# Side-chain swaps in a minibinder against FliJ

The target was the flagellar FliJ protein from Salinibacter.

Target sequence: MPGKKFRFSLQKVLELRQHETEKARQALADAERALEQKEDALEQAEGHLAECRRRVDEARRQDPARIQQADAFRQEARQTVEETRNAVEACRERVEQARAELRERRRAEEALEELRSQERDQHDREQKKASEAFFDEQATLRHDRTDEALSLL

Starting minibinder sequence: SDKRALKSFLIQLREATEAQVPDIVRLLSDTLRSTMSRTDNADVRDAIRATFDAIRAVQAGDTPFQEAVRRLIEAIVRAIVALYRQRRAEEQ

This is the structural model for those sequences.
Amino acid sequence: MPGKKFRFSLQKVLELRQHETEKARQALADAERALEQKEDALEQAEGHLAECRRRVDEARRQDPARIQQADAFRQEARQTVEETRNAVEACRERVEQARAELRERRRAEEALEELRSQERDQHDREQKKASEAFFDEQATLRHDRTDEALSLL
Amino acid sequence: SDKRALKSFLIQLREATEAQVPDIVRLLSDTLRSTMSRTDNADVRDAIRATFDAIRAVQAGDTPFQEAVRRLIEAIVRAIVALYRQRRAEEQ
Repeated sequence: MPGKKFRFSLQKVLELRQHETEKARQALADAERALEQKEDALEQAEGHLAECRRRVDEARRQDPARIQQADAFRQEARQTVEETRNAVEACRERVEQARAELRERRRAEEALEELRSQERDQHDREQKKASEAFFDEQATLRHDRTDEALSLL
Repeated sequence: SDKRALKSFLIQLREATEAQVPDIVRLLSDTLRSTMSRTDNADVRDAIRATFDAIRAVQAGDTPFQEAVRRLIEAIVRAIVALYRQRRAEEQ
């Protein structure tokens, strides 16, 4: 009876590791989206600071009484840029943490995948040997019947 | 064989309660010492040393129990893979 199907005894463990890898992929995607959103916010803050700088220059040329207020707005915009830059860097750190976690989950999954491959190969070799033994036994039985027939002459 | 014994420990650890783990790791350690004494293969010996490190982490209790057992299972898997690779190399 050759042809027994291979069953991986640790299939449930492999499936759990595959699930953990998928969760890590999703966490990375979420962190990357959050980083992109903060990078967009930084671009907007930098544009606002550039506008505040133009308003200070205009006040210097046209209306000295407004210089102090215009400069206060510029300083507030500069602070917003710095705070947003810090938030971007925090998001970058979260992305790197999520990448490291994904690498770790993937390596655990890959080890189990290799174990499954090795056990499948061992199973296939065992099925081949069982098939060859079965065929050799059938050939022996046919040979013995042939010799019996000849001896009846 | 050493691969079959190690696989039996994986199956036991998969379903073990925290109370059952000390007996399992004691017997596992005996098997690992026996396997270590019978091989010169550097990859097998390294995987066994990593498995002893994972056993010590389970026993120390500094890592959450579930994570320590998870790491132990991964170390045993790598040891079994190393044994398969050793056998395939010897079949040349």

All structures and effects on binding described here were predicted by computer, not measured at the bench.

## I76V, I80A and Y84A

Computationally, the binder carrying I76V, I80A and Y84A bound far less well than its parent, the starting design, and could not be placed reliably on FliJ. In the parent's fourth helix, I80 had rested on target L115, and Y84 on target L115, Q118 and E119, while I76 had no consistent partner. The alanines probably stripped too much cover from L115, though the swaps could not be judged separately.

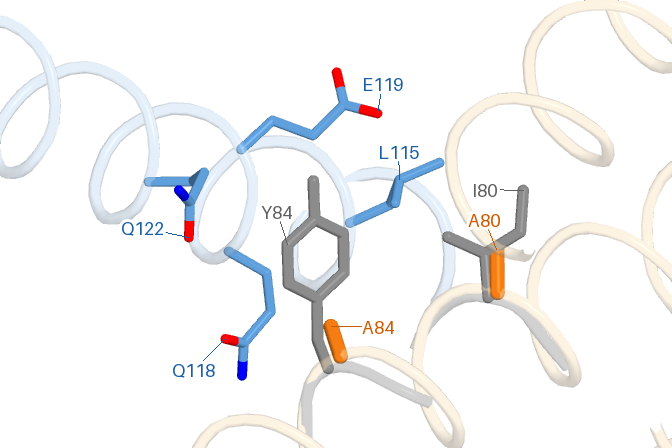
Y84A and I80A overlaid on the parent's pose near target L115, Q118 and E119, with old side chains gray, new ones orange and target residues blue. Each close-up shows one of several predicted models, with close polar atoms joined by dashes; some don't hold up in repeat predictions, and the text doesn't count them.

## I80W

On its own, I80W seemed to hurt predicted binding badly. The isoleucine had fitted against target L115, whereas the tryptophan mutant gave no convincing complex. Both side chains are hydrophobic, so the likely trouble was a rigid indole too large for the space.

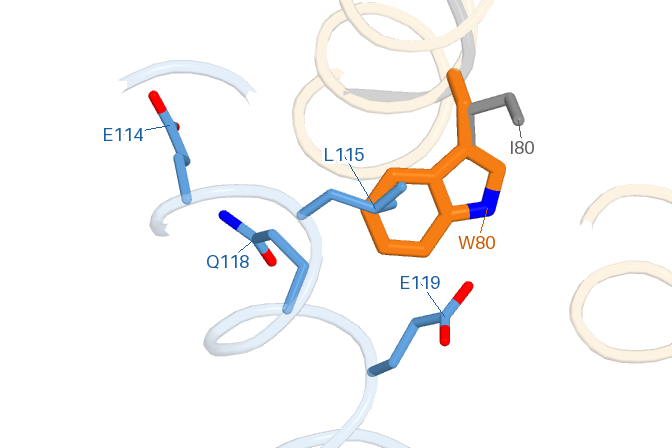
I80W overlaid on the parent's pose, beside target E114, L115 and Q118.

## Y84E

The Y84E mutant looked like neither a better nor a worse binder in the prediction, and the parent was kept. Glutamate still lay against target Q118 but gave up L115 and E119. Binder K7 also lost its hydrogen bond to target S9, and binder R85 its salt bridge to target E114. For all its contacts, the aromatic ring appeared dispensable.

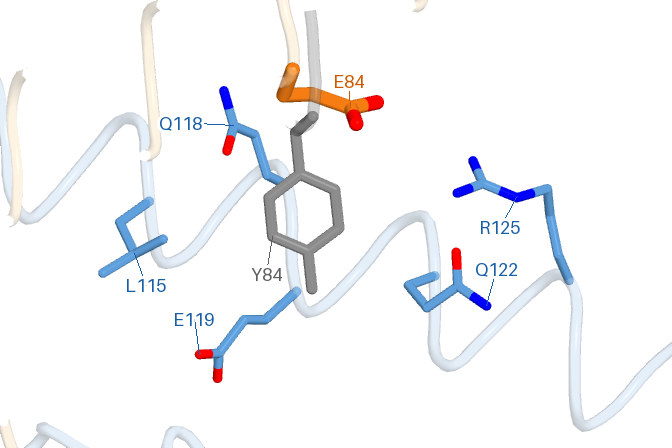
Y84E with target L115, Q118, E119 and Q122.

## V77K, Y84H and R87K

With V77K, Y84H and R87K, computed binding fell far below the parent's, and no dependable pose emerged. Binder V77 had sat among target A111, L112 and L115, with Y84 further along and R87 hydrogen-bonded to target Q122. Burying a lysine's charge in that nonpolar patch seemed the likeliest cause, although V77K was never tested alone.

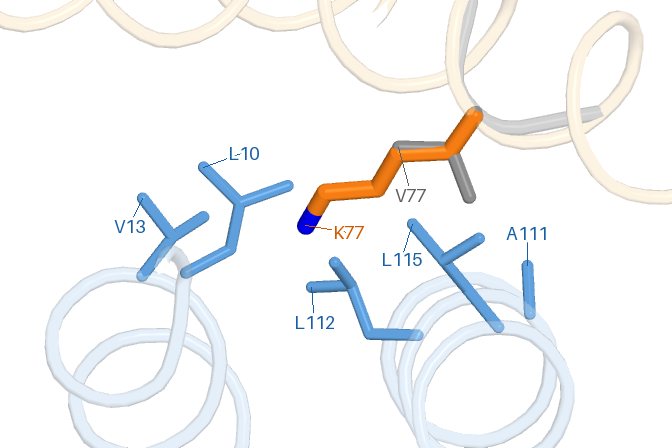
V77K overlaid on the parent's pose, among target A111, L112 and L115.

## L10E, R70P and Y84E

Together, L10E, R70P and Y84E seemed to do severe harm to predicted binding, leaving the binder's placement uncertain. Binder L10, in the first helix, had touched the target's own L10, and binder R70 had lain along target R17 while pairing with E20. Since Y84E alone had been tolerated, suspicion fell on the new charge at a hydrophobic contact and on proline, which interrupts a helix's backbone hydrogen bonds.

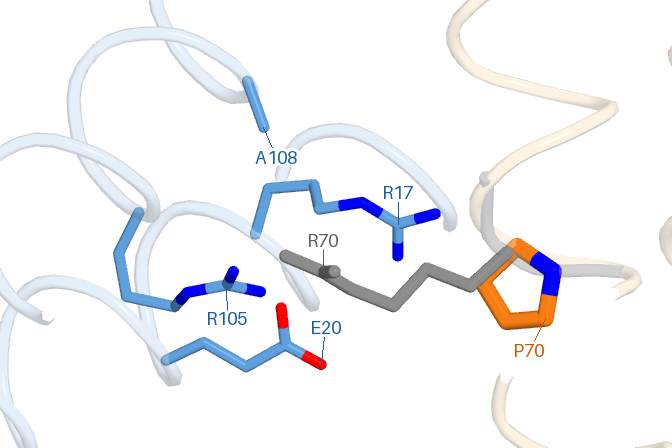
R70P overlaid on the parent's pose, near target R17, E20 and R105.

## R87Q

The R87Q mutant looked like a far better binder in the model and became the parent. Glutamine kept the hydrogen bond that arginine had made to target Q122, and the neighbouring binder R88 now settled against target R125. That bond evidently needed no charge. A shorter, neutral residue may have let this arginine-rich end of the helix sit more comfortably.

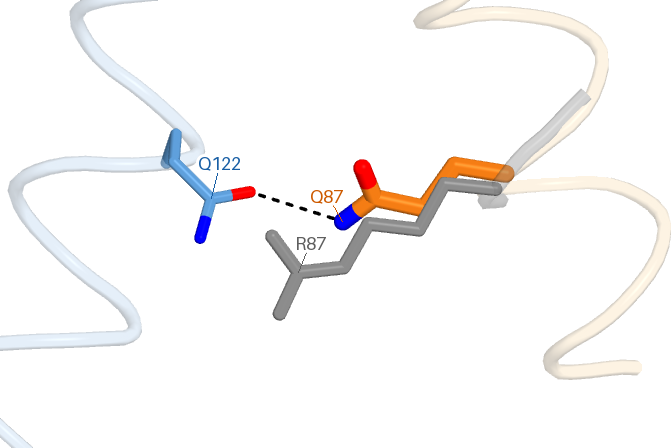
R87Q beside target Q122.

## R70G, R85A and R88K

The binder carrying R70G, R85A and R88K was computed to bind much more weakly than the new parent. Glycine lost the salt bridge to target E20 and only grazed R17, while alanine gave up light contacts with target E114 and Q118. Lysine kept neither R88's hydrogen bond to target Q122 nor its contact with R125. Losses at both ends of the helix, perhaps compounded by glycine's flexibility, could account for the drop.

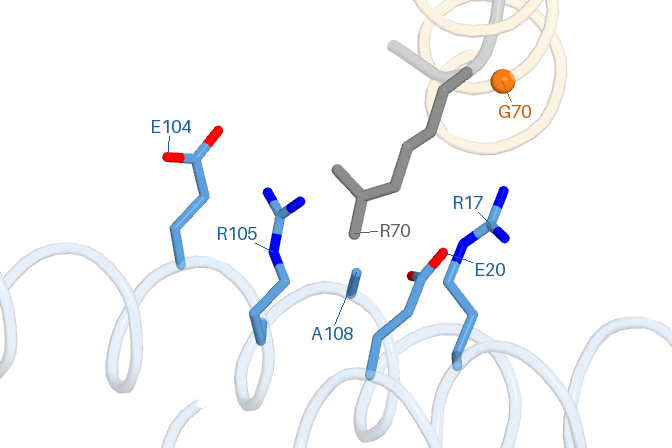
R70G with target R17, E20 and R105.

## E74D, R78E and Y84R

The combination of E74D, R78E and Y84R appeared very damaging to modelled binding. Locally it looked reasonable: D74 kept the salt bridge to target R17, E78 turned a repulsion from target R107 into an ion pair, and R84 hydrogen-bonded to target Q118. However, binder positions 84 and 77 both came off target L115, and binder Q87 and R88 lost their respective holds on target Q122 and R125. The new polar contacts apparently could not pay for that loosening.

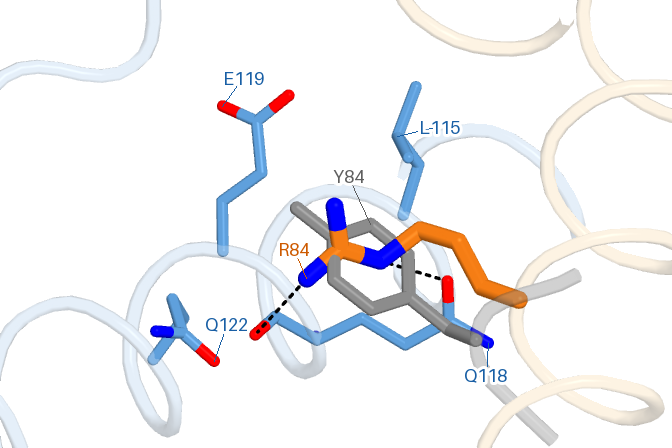
Y84R with target L115, Q118, E119 and Q122.

## R70H, R71E and Y84N

The mutant with R70H, R71E and Y84N looked like a far worse binder, with no trustworthy predicted pose. In the parent, R70 and R71 had formed salt bridges with target E20 and E104, respectively, and Y84 had covered target L115 and its neighbours. Reversing the charge facing E104 was a plausible liability, but its share of the loss could not be isolated.

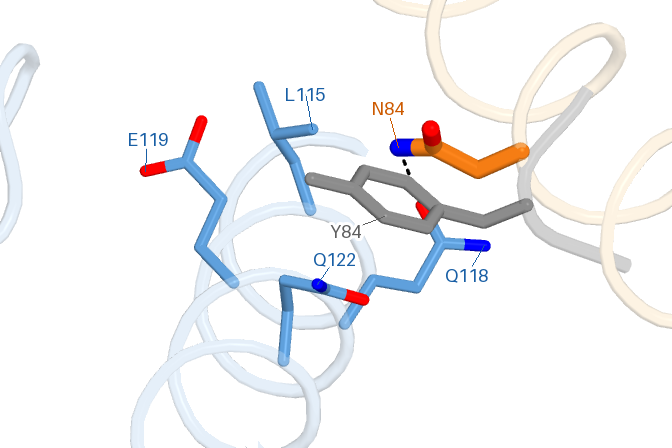
Y84N near target L115, Q118, E119 and Q122.

## R70Q

Computationally, the R70Q binder bound comparably to the parent, which stayed in place. Glutamine gave up the salt bridge to target E20 but hydrogen-bonded to R17, and binder D74's future swap aside, the acid at 74 gained a salt bridge to target R105. Arginine had sat close to the positive charges of target R17 and R105, so relief from repulsion may have offset the lost attraction.

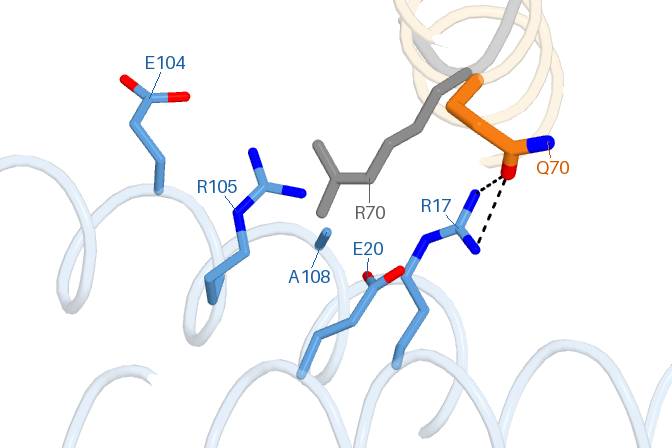
R70Q among target R17, E20 and R105.

## K7R, L10V and R14L

Swapping in K7R, L10V and R14L on the first helix seemed not to matter for predicted binding, and the set was not kept. R7 preserved the links to target S9 and E119 and, along with binder V10 and I11, touched target L10. L14 stayed against target V13 but could not hydrogen-bond to the S9 backbone. Elsewhere, binder E74 traded target R17 for R107, and binder E67 paired with target R105, so gains and losses may have cancelled.

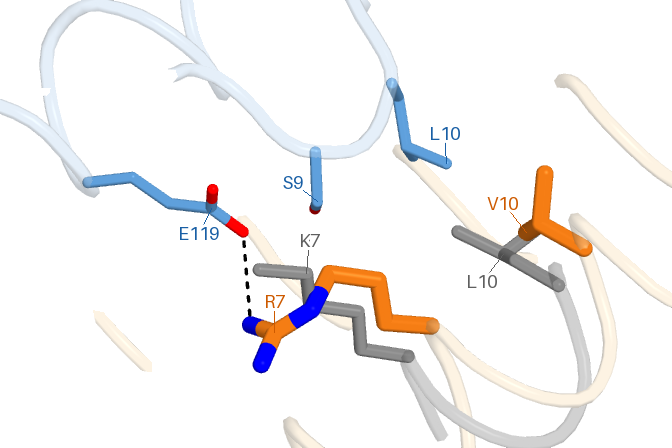
K7R and L10V with target S9, L10 and E119.

## R88D

In the model, the R88D mutant looked like a much worse binder than the parent. Aspartate replaced a like-charge approach to target R125 with a salt bridge, but lost arginine's packing against that residue and its hydrogen bond to target Q122. Binder E91 also lost its own bridge to R125. The swap thus exchanged one ion pair for another, and arginine's reach was probably worth more than its repulsion cost.

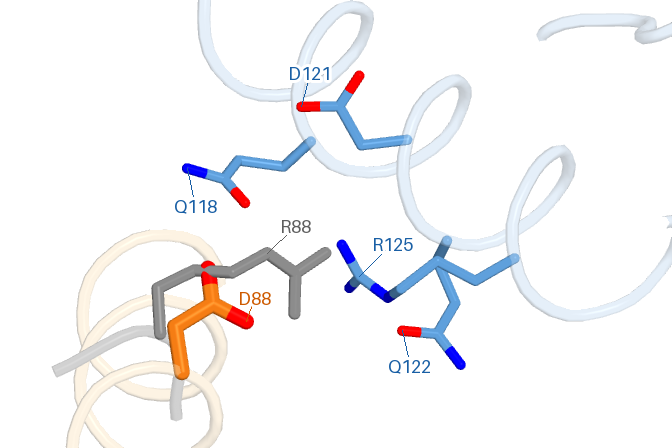
R88D with target Q118, Q122 and R125.

## E74D

The binder carrying E74D alone was computed to bind better than the parent, and the swap was carried forward. Aspartate did what glutamate had done, pairing with target R17 and touching A108 while remaining near E104. The visible gain was distant, a hydrogen bond from binder R88 to target Q118. A shorter acid may have adjusted the seating of the helix, but the local contacts did not explain the improvement.

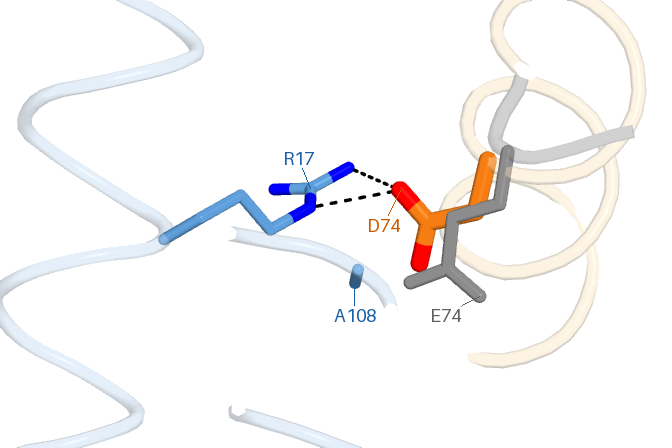
E74D beside target R17 and A108.

## K7T, L10V and R14H

Taken together, K7T, L10V and R14H seemed to help predicted binding, and this mutant became the parent. Threonine abandoned the salt bridge to target E119 and joined binder V10 and I11 around target L10, while histidine kept the contact with target V13. Binder R70 moved clear of target R17's charge, though binder V77 slipped off target L115. Compact side chains may have suited this nonpolar patch, but no single swap could take the credit.

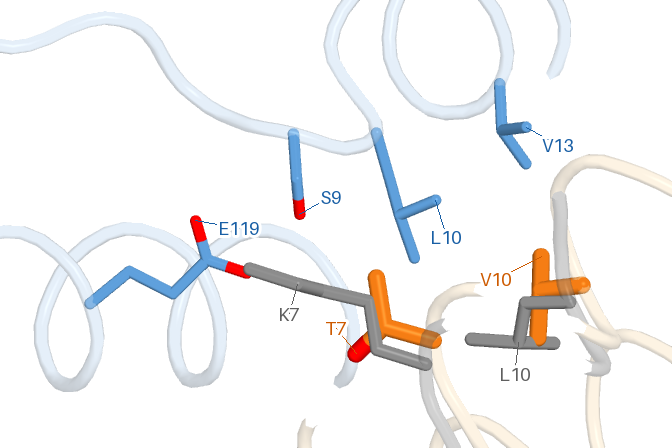
K7T and L10V with target S9, L10, V13 and E119.

## R78E

The R78E mutant looked no better and no worse in the prediction, so R78 stayed. Arginine had paired with target E104 while lying against the like-charged R107. Glutamate paired with R107 instead, leaving E104 to binder R71, and binder R88 lost contacts with target Q122 and R125. With both charges on offer, the site apparently accepted either. By inference, Y84R became the main suspect in the earlier mutant that combined it with E74D and R78E, although the parents differed.

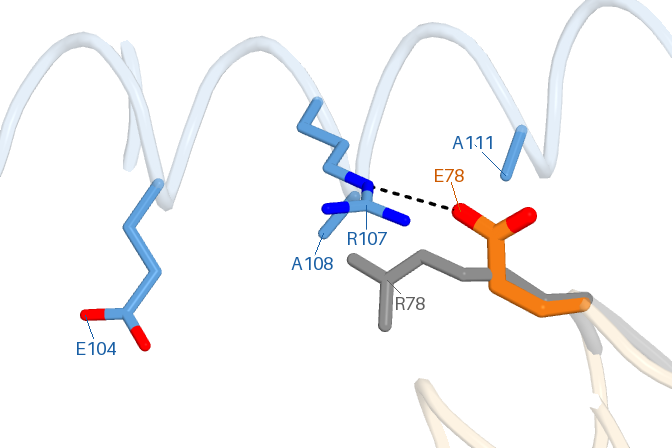
R78E with target E104, R107 and A111.

## Y84N

With Y84N alone, computed binding was comparable to the parent's, and tyrosine was retained. Asparagine left target L115 but hydrogen-bonded to Q118, as did the backbone of binder V81. Binder E67 gained a salt bridge to target R105, while binder Q87 and R88 lost their hydrogen bonds to the target. As with glutamate, a smaller polar residue that stayed on Q118 seemed sufficient.

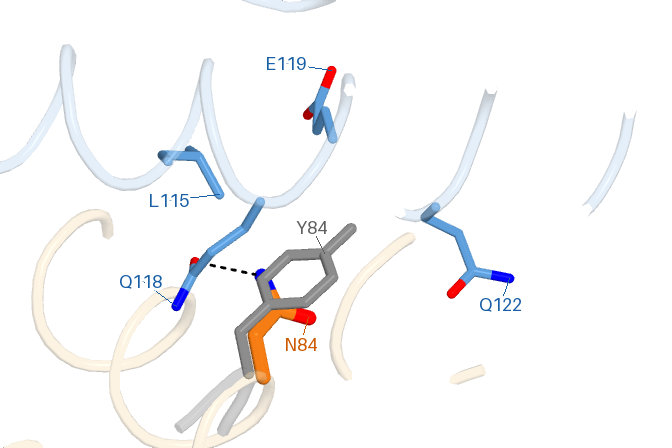
Y84N beside target L115, Q118 and Q122.

## V10F, H14L and V77M

The set of V10F, H14L and V77M seemed to hurt modelled binding severely, and no credible complex formed. In the parent, V10 had met target L10, H14 target V13, and V77 target A111 and L112. Leucine at 14 had been tolerated in another combination, so crowding by phenylalanine, methionine or both was the more likely explanation.

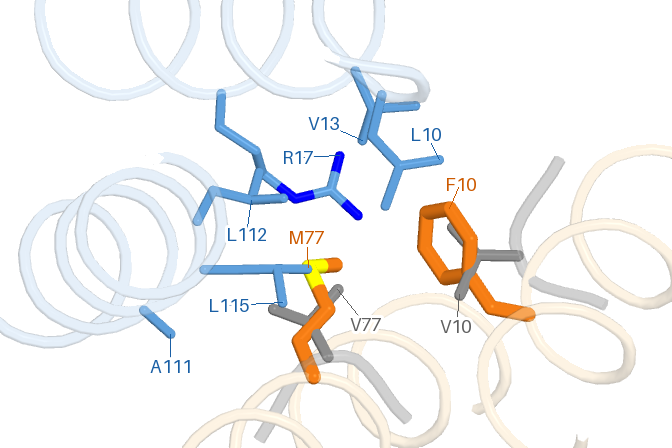
V77M and V10F among target L10, V13, A111, L112 and L115.

## R78Q

The R78Q mutant looked about equal to the parent in predicted binding and was not adopted. Glutamine only brushed target R107 and A111, and binder R71 again took over the salt bridge to target E104. That backup may explain why position 78 tolerated both neutral and acidic replacements.

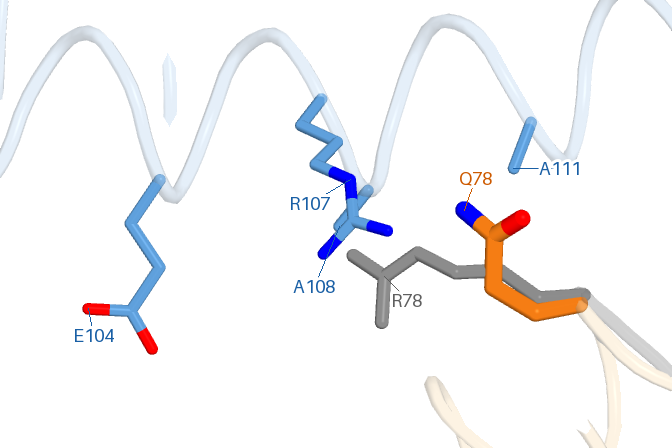
R78Q with target E104, R107 and A111.

## The best design and what FliJ favored

The best design carried K7T, L10V, R14H, E74D and R87Q. It was predicted to bind far better than the start, with a confidently modelled interface.

Final sequence: SDKRALTSFVIQLHEATEAQVPDIVRLLSDTLRSTMSRTDNADVRDAIRATFDAIRAVQAGDTPFQEAVRRLIDAIVRAIVALYRQQRAEEQ

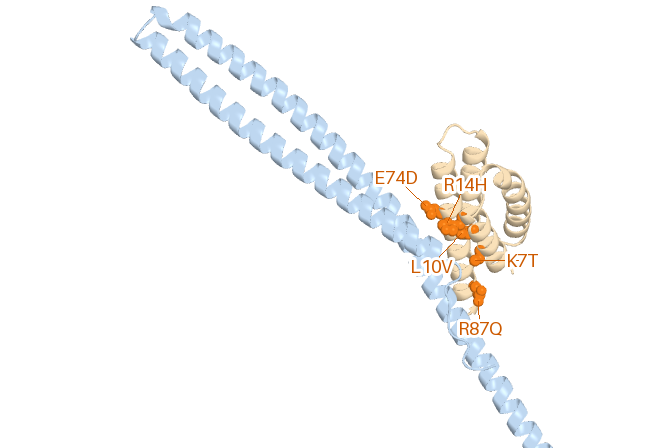
The whole final complex, with the target pale blue, the binder pale orange and side chains that differ from the start as orange spheres.

The predictions favored a hydrophobic centre built from modest aliphatic side chains, with binder V77, I80 and V81 covering target A111, L112 and L115. Beside it, the first helix did best with T7, V10 and I11 around target L10 and H14 on target V13, an arrangement supported only as a group.

Around that centre, they favored polar residues of particular lengths: aspartate at binder position 74 facing target R17, glutamine at 87 for target Q122, and arginine at 88 reaching target Q118, Q122 and R125. Other binder positions were more forgiving, with glutamine accepted at 70, glutamate or glutamine at 78, and glutamate or asparagine at 84.

The clearest things to avoid were tryptophan at binder position 80 and aspartate at 88. Combined swaps also argued, less directly, against charge or extra bulk at 10 and 77, alanine at 80, arginine at 84, and proline or glycine at 70. Overall, the predictions favored preserving the close fit along the fourth helix over adding a salt bridge at its expense.